# Mutations in a minibinder against an HTH iclR-type domain-containing protein

The target is an HTH iclR-type domain-containing protein from Candidatus Aenigmatarchaeota archaeon.

Target sequence: MGRKKGFDEKKIAAIIEFLYTNQEGVWIRRIARETGMDNHTVTKYIDSLLRPFIEDISLAGESKTMLRVVRLKPFVIEKLAEGRSVQQILKILKLINQPGE

Starting binder sequence: MSLMFLMLKYFLSNPKNKDKFEDAMDDWWDKHGKNPTLEQQYEIFYSLISKEELEELAKKVQQ

The two are predicted to dock like this:
């Protein structure tokens, strides 16, 4: 895929895998540090391509932290727990721009 | 919102303070392998601010 879309599949996989091992949520800078990305790039991936798979813990609601925290939506966790690879999850992204329930 | 929540929110609006807090959050992660709870985040906040600064901050967020 080169640089056509501005997204790197290895970075996508790294984000998903990290969030899978940390299902209660992680703040943006920690994700960036663990994946070797900067904060802006992580935010870009989360707010665009990965949006259908990721949920924010809202600061306006019952947030447990003052930092922006994100986690995988339950259906993504379920698919990964079933033994689907991150690559299979990424194929779902290619087919659908909106979350499948 | 609690007074502590408002004080931490105000503290974090300053980029230098946010960096200090995130550095401490990173230290917590390196030591415990998980997110600190909100109560533990307040403990971190207390470790980064003097009593005098905390009192001044409390005045600012109440006014």
């Amino acid at each position: 895929m080169g640089r056509k879309k501005g997204f790197d599949e290895k970075k996508i996989a790294a984000i998903i895998e990290f969030l899978y091992t940390n299902q209660e949520g992680v703040w943006i800078r920690r994700i960036a540090r663990e994946t070797g990305m900067d904060n802006h790039t992580v935010t870009k991936y989360i707010d665009s391509l990965l949006r259908p798979f990721i949920e924010d813990i809202s600061l306006a609601g019952e947030s447990k932290t003052m930092l922006r925290v994100v986690r995988l939506k339950p259906f993504v966790i379920e698919k990964l727990a079933e033994g689907r690879s991150v690559q299979q999850i990424l194929k779902i992204l290619k087919l659908i721009n909106q979350p499948g329930e | 919102m609690s007074l502590m929540f408002l004080m931490l929110k105000y503290f974090l609006s300053n980029p230098k303070n946010k960096d200090k807090f995130e550095d401490a959050m990173d230290d917590w992660w390196d030591k415990h392998g998980k997110n600190p709870t909100l109560e533990q985040q307040y403990e971190i906040f207390y470790s980064l601010i003097s009593k005098e600064e905390l009192e001044e901050l409390a005045k600012k967020v109440q006014q």

All structures and effects on binding described here come from calculation, and none has been measured.

## The binder's helices

Trial 1 introduces E22W and W29Q into helix 2 of the starting design, which is the first template, or running best. Predicted affinity decreases. One position trades a carboxylate for an indole and the other loses an indole, but neither design can be placed reliably on the target, so contacts cannot explain the result.

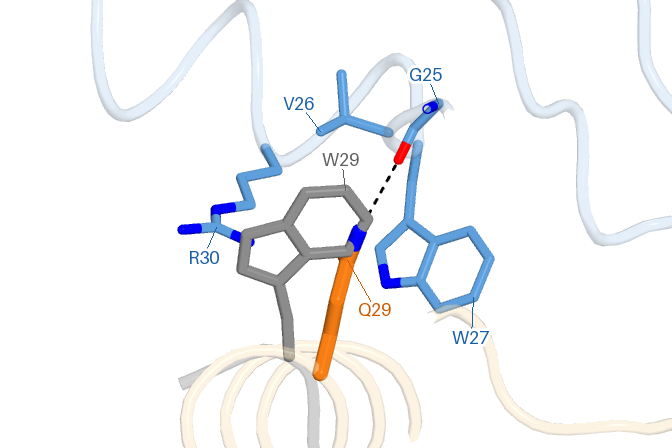
Binder W29Q near target G25, V26, W27 and R30, with the old binder laid onto the new pose, the old side chain gray, the new one orange and target residues blue. The close-ups each come from a single predicted structure, whose polar contacts are dashed; the discussion ignores those that don't recur across predictions.

Trial 2 pairs K9Q in helix 1 with D26N in helix 2 and is disfavored by the calculation. Both mutations replace a charge with a neutral amide, and the binding mode remains uncertain.

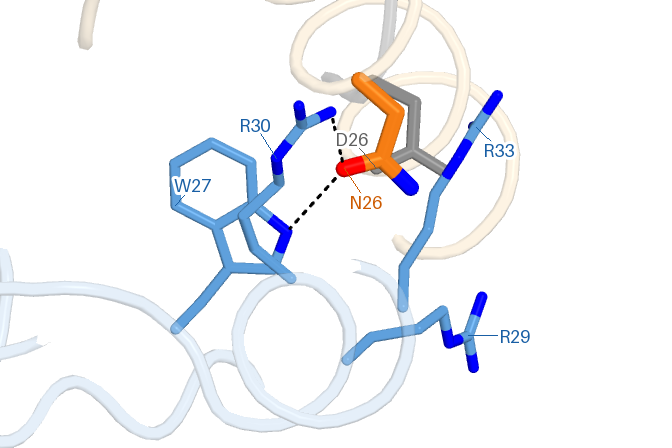
Binder D26N with target W27, R29, R30 and R33.

With S13Y in helix 1 and L38F in helix 3, trial 3 has lower predicted affinity than the template. The added aromatic rings offer more surface to bury, yet no defined interface emerges.

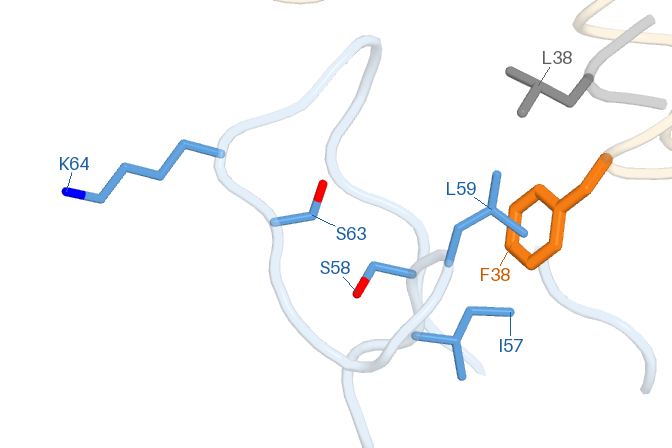
Binder L38F with target I57, S58, L59, S63 and K64.

## The binder's central loop and surrounding helices

Trial 4 combines F5Y in helix 1, E22Q in helix 2 and N35A in the loop that follows helix 2. Predicted affinity is essentially unchanged, and the template stays. With the binder's placement unresolved, this says little about what these positions tolerate.

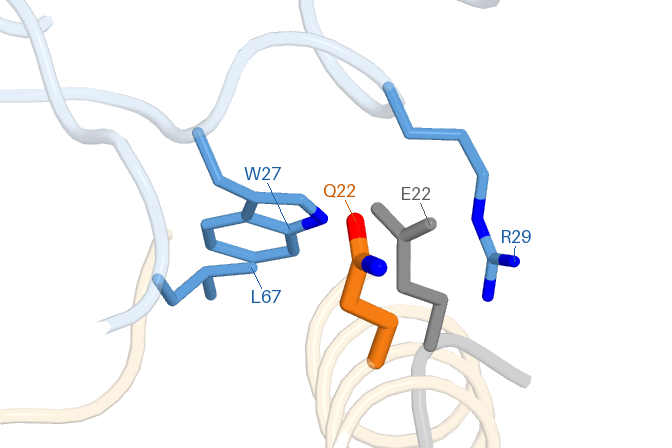
Binder E22Q with target W27, R29 and L67.

In trial 5, M25P in helix 2 and N35Q in the loop lower the predicted affinity. Proline lacks the backbone NH that a helix uses for hydrogen bonding and may distort helix 2, although there are no dependable contacts against which to test that inference.

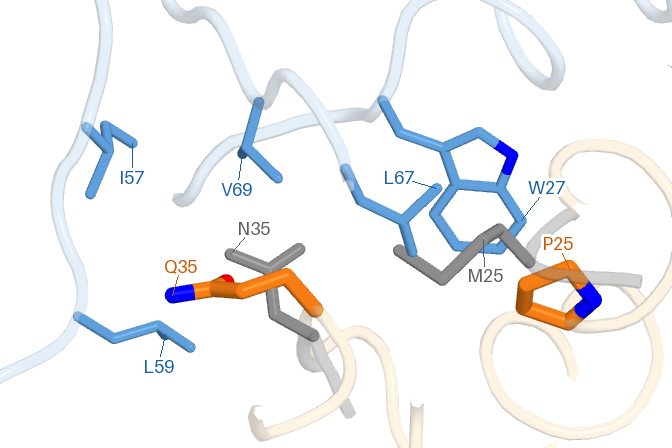
Binder N35Q and M25P near target W27, I57, L59, L67 and V69, with the old binder laid onto the new pose.

The calculation disfavors M25R with W29N in trial 6. Two large hydrophobic side chains on one face of helix 2 become polar, which may remove useful packing surface, but the geometry of the complex is still in doubt.

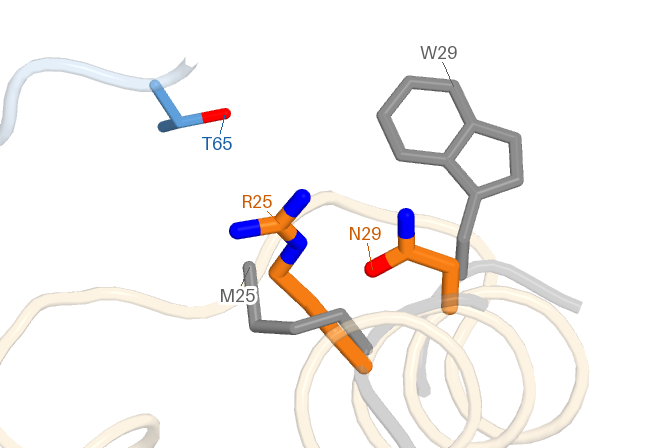
Binder W29N and M25R near target T65, with the old binder superposed on the new pose.

Trial 7 makes D19N and D26A in helix 2, together with N35M in the loop, and predicted affinity decreases. The helix loses two negative charges and the loop gains a flexible hydrophobic side chain, without the binder finding a clear site.

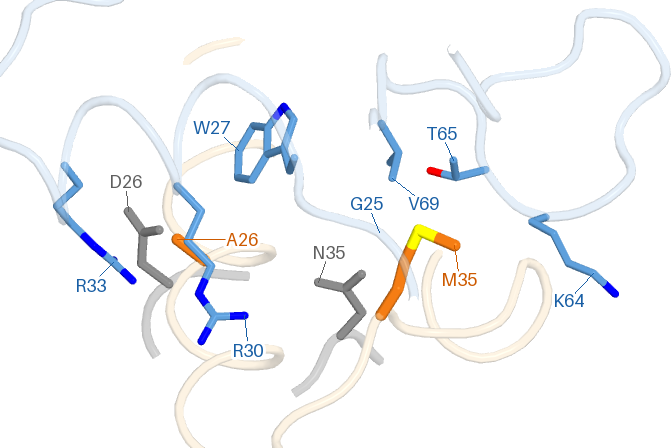
Binder D26A and N35M with target residues including W27, R30, R33 and V69.

Trial 8 brings together K9Q, E22I and N35R, for which predicted affinity is lower. Helices 1 and 2 each lose a charged residue while the loop gains one. The modelled complex is too uncertain to show which change matters.

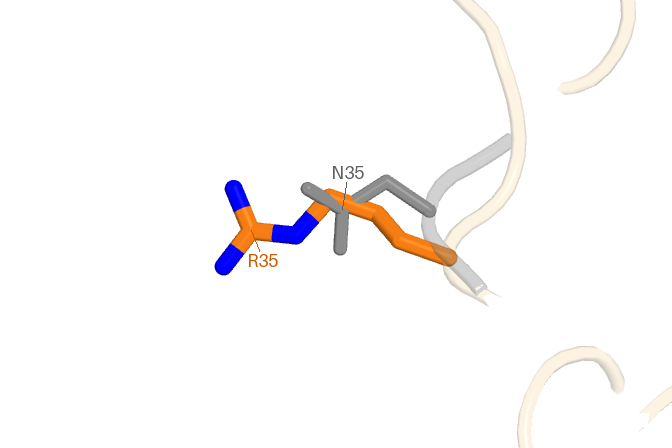
Binder N35R, with the old binder laid onto the new pose and no target residue close enough to draw.

L38I in helix 3 and A58K in helix 4 leave predicted affinity about the same in trial 9. Neither the altered branching nor the added charge comes with a trustworthy placement, and the starting design remains the template.

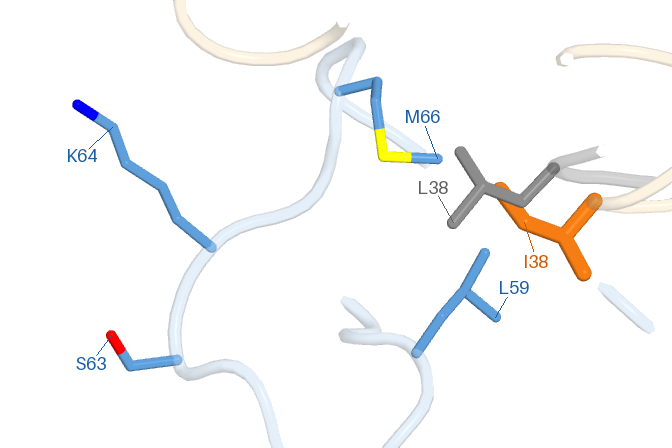
Binder L38I with target L59, S63, K64 and M66.

Trial 10, with L12F in helix 1 and K18L and D26G in helix 2, is disfavored by the calculation. Again there are no reliable contacts to interpret. All three replacements of binder D26 have accompanied a decline, which suggests that its carboxylate is useful, though none was made alone.

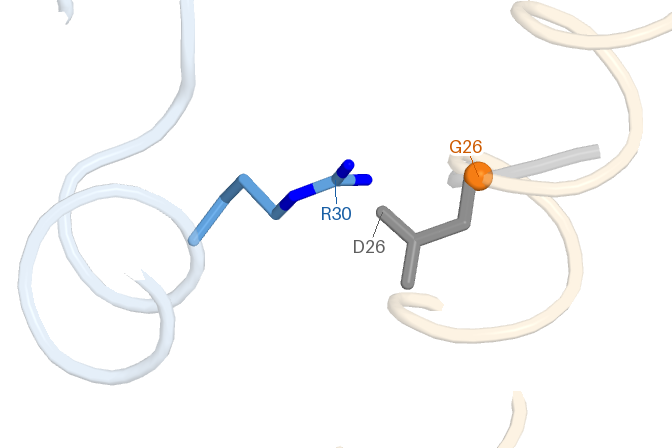
Binder D26G near target R30, with the old binder superposed on the new pose.

Trial 11 joins M1Q at the N terminus to N35M in the loop. Predicted affinity increases greatly, and this design becomes the template. The binder now has a well-defined position, in which its M35 lies against target V26, W27 and V69, while its Q1 makes no persistent contact.

Methionine can adapt to this nonpolar patch as the short, polar asparagine cannot, so it is the likelier contributor, although the two mutations are not separated. The same methionine was present in trial 7, which suggests that it needs support, perhaps from the helix 2 aspartates removed there.

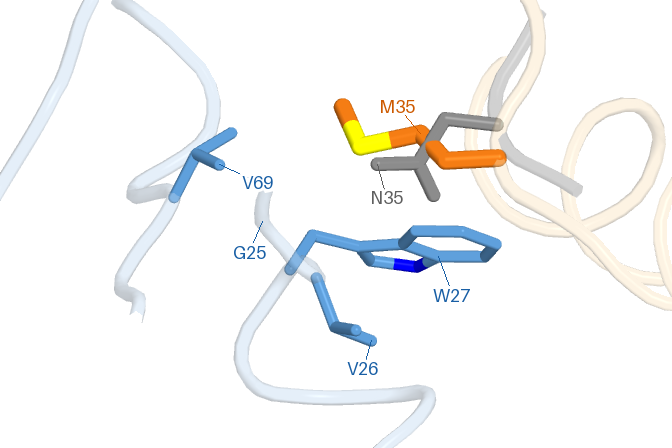
Binder N35M with target G25, V26, W27 and V69.

## Around target W27, R29 and the loop from L59 to L67

Trial 12 applies K9F, E22D and L38N to the new template, and predicted affinity is far lower. In the template, binder K9 rests against target M66 and binder L38 against target L59. Binder E22 hydrogen-bonds to target W27, makes a backbone hydrogen bond to R29, and fits against both residues and L67. The variant no longer has a reliable placement. Aspartate keeps the charge but may be too short to preserve these contacts, and either accompanying mutation could also contribute.

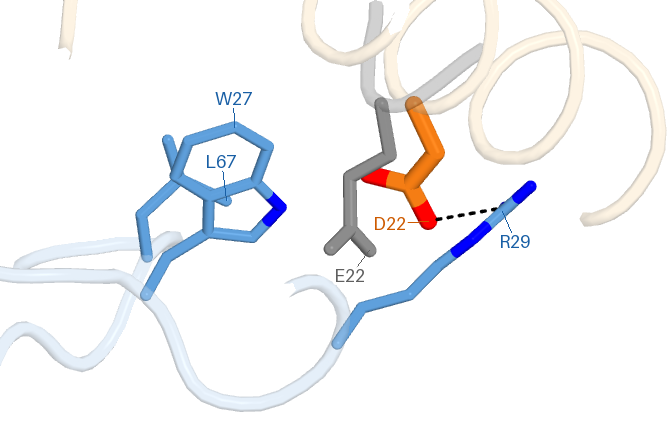
Binder E22D with target W27, R29 and L67.

For K18R and D30V, both in helix 2, trial 13 finds little change in predicted affinity, and neither is kept. Binder residue 18 exchanges packing with target L67 for a hydrogen bond to the M66 backbone, and residue 30 loses a glancing contact with target R30. Elsewhere, binder E22 gains a salt bridge with target R29 while binder F5 leaves target A60. These gains and losses may roughly cancel.

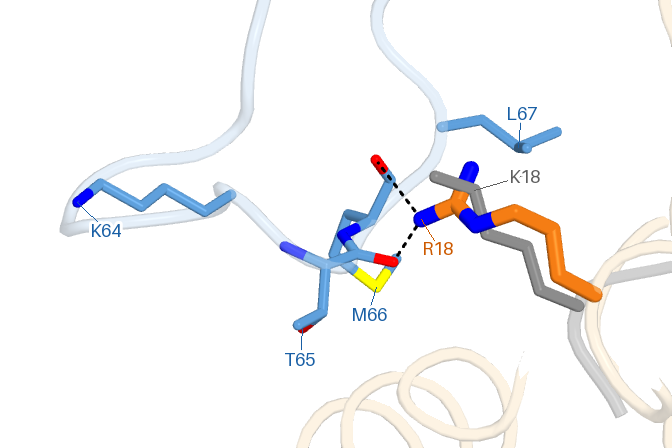
Binder K18R with target K64, T65, M66 and L67.

Trial 14 tests S13Y in helix 1 with T37S in the loop, a pair the calculation disfavors. Binder S13 sits against target T65, whereas tyrosine finds no lasting contact, and residue 37 has none in either form. Binder F5 and K9 also lose their respective contacts with target A60 and M66, suggesting that the bulky ring disturbs the fit of helix 1 along this target loop.

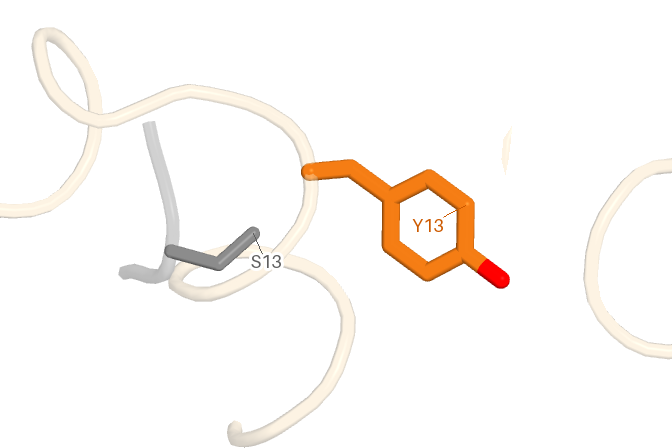
Binder S13Y, with the old binder laid onto the new pose and no target residue within drawing range.

Trial 15 introduces A24G in helix 2 and Q40E and Q41M in helix 3. Predicted affinity is higher, and all three enter the template. Binder Q41 only grazes target L59, whereas methionine packs against it, a plausible gain from matching two nonpolar side chains. However, binder F21 loses contact with target L67, and binder L38 with target L59. Residues 24 and 40 have no consistent partner on the target before or after, but their indirect effects cannot be excluded.

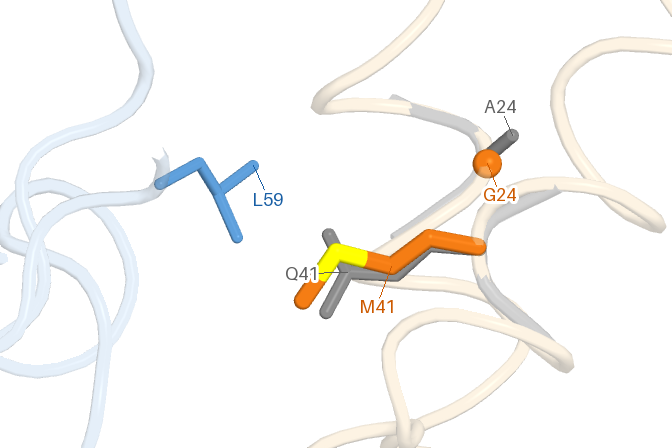
Binder Q41M and A24G with target L59.

With E22Y and M35L in trial 16, predicted affinity decreases sharply. Tyrosine retains the packing against target W27, R29 and L67 but loses both hydrogen bonds made by binder E22. Leucine still meets target W27 and V69 but contacts G25 in place of V26. A new hydrogen bond from binder Q1 to target E62 evidently does not compensate. The lost hydrogen bonds are a reasonable explanation, though branched leucine may also fit less well than methionine.

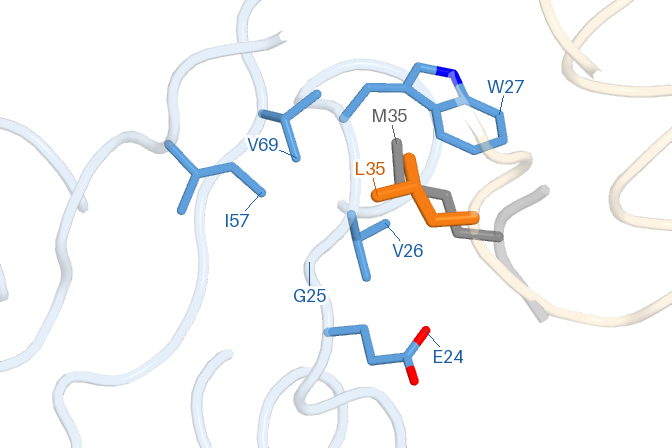
Binder M35L with target residues including G25, V26, W27 and V69.

Trial 17 combines K9D in helix 1 with D30N in helix 2 and is favored by the calculation, so both pass into the template. Like the lysine, binder D9 lies against target M66, but it also hydrogen-bonds to that residue's backbone. Binder N30 only brushes target R30, as the aspartate did. Binder F5 gains contact with target T65, while binder M41 parts from target L59. A short carboxylate is a good acceptor for a backbone NH and may secure the target loop, although K9D is not tested alone.

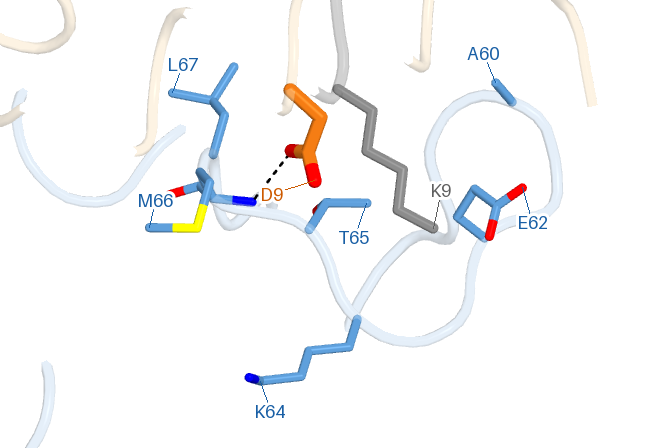
Binder K9D with target A60, E62, K64, T65, M66 and L67.

## The target-facing sides of helices 1 and 2

Trial 18 makes F5V, D19V and M25V, and predicted affinity is much lower. In the template, binder F5 nestles among target L59, A60, E62 and T65, binder D19 forms a salt bridge with target R29, and binder M25 leans on target W27. The variant's binding mode is unresolved. Valine is short, uncharged and a poor helix former, so any of the three mutations could be responsible.

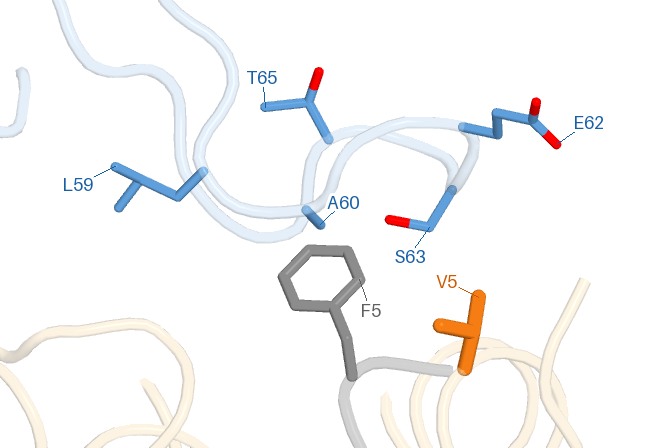
Binder F5V with target L59, A60, E62, S63 and T65.

L12I and W29E, in trial 19, are strongly disfavored by the calculation. In the template, binder L12 contacts target M66, while binder W29 spans target F18, N22, W27 and R30 and hydrogen-bonds to E34. After mutation, the binder cannot be positioned with confidence. Glutamate lacks both the broad surface and the NH donor of the indole, and may repel target E34. The earlier declines with W29Q and W29N are consistent with a need for the ring, though each came with another mutation.

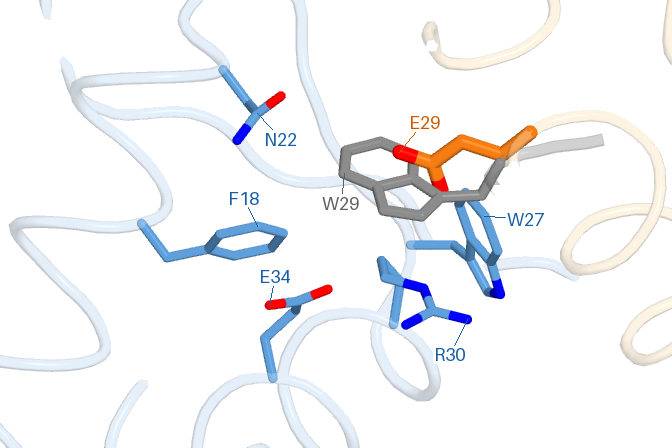
Binder W29E near target F18, N22, W27, R30 and E34, with the variant laid onto the earlier design's pose.

## The interface as a whole

The best design is that of trial 17. It carries M1Q, K9D, A24G, D30N, N35M, Q40E and Q41M, its interface is predicted with confidence, and its predicted affinity is far higher than that of the starting binder.

Final binder sequence: QSLMFLMLDYFLSNPKNKDKFEDGMDDWWNKHGKMPTLEEMYEIFYSLISKEELEELAKKVQQ

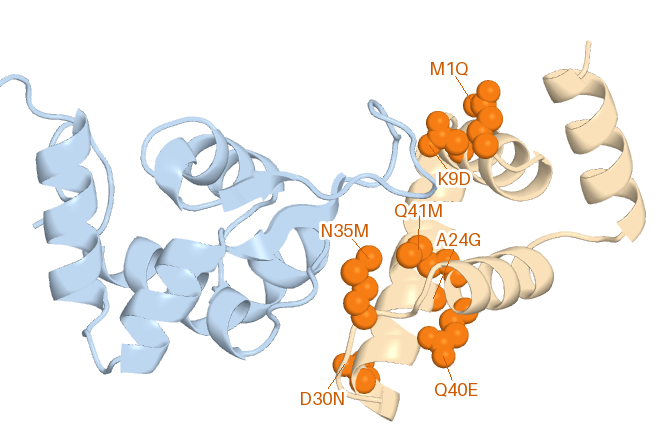
The final complex, with the target pale blue, the binder pale orange and side chains that differ from the start as orange spheres.

The predictions favor a binder that surrounds target W27. Binder M25 and W29 supply broad hydrophobic surfaces, E22 adds packing and hydrogen bonds, and the flexible M35 extends the contact to target V26 and V69. Beside this patch they favor acidic side chains: in the final model, binder D19 and D23 form salt bridges with target R29, and binder D26 with target R29, R30 and R33.

Along the target loop from L59 to L67, the favored binder has an aromatic ring at position 5, a short hydrogen-bond acceptor at 9, leucine at 12, a small residue at 13 and a long hydrogen-bond donor at 18. Its nonpolar L38 and M41 meet target A60 and L67, respectively, in the final model.

The calculation disfavors designs that shrink binder F5, make W29 polar, replace M25, remove the charge of D19 or D26, put tyrosine at 13, or give position 22 a shorter or hydrophobic side chain. Because every trial changes several residues, each of these preferences is an inference from mutations made in combination.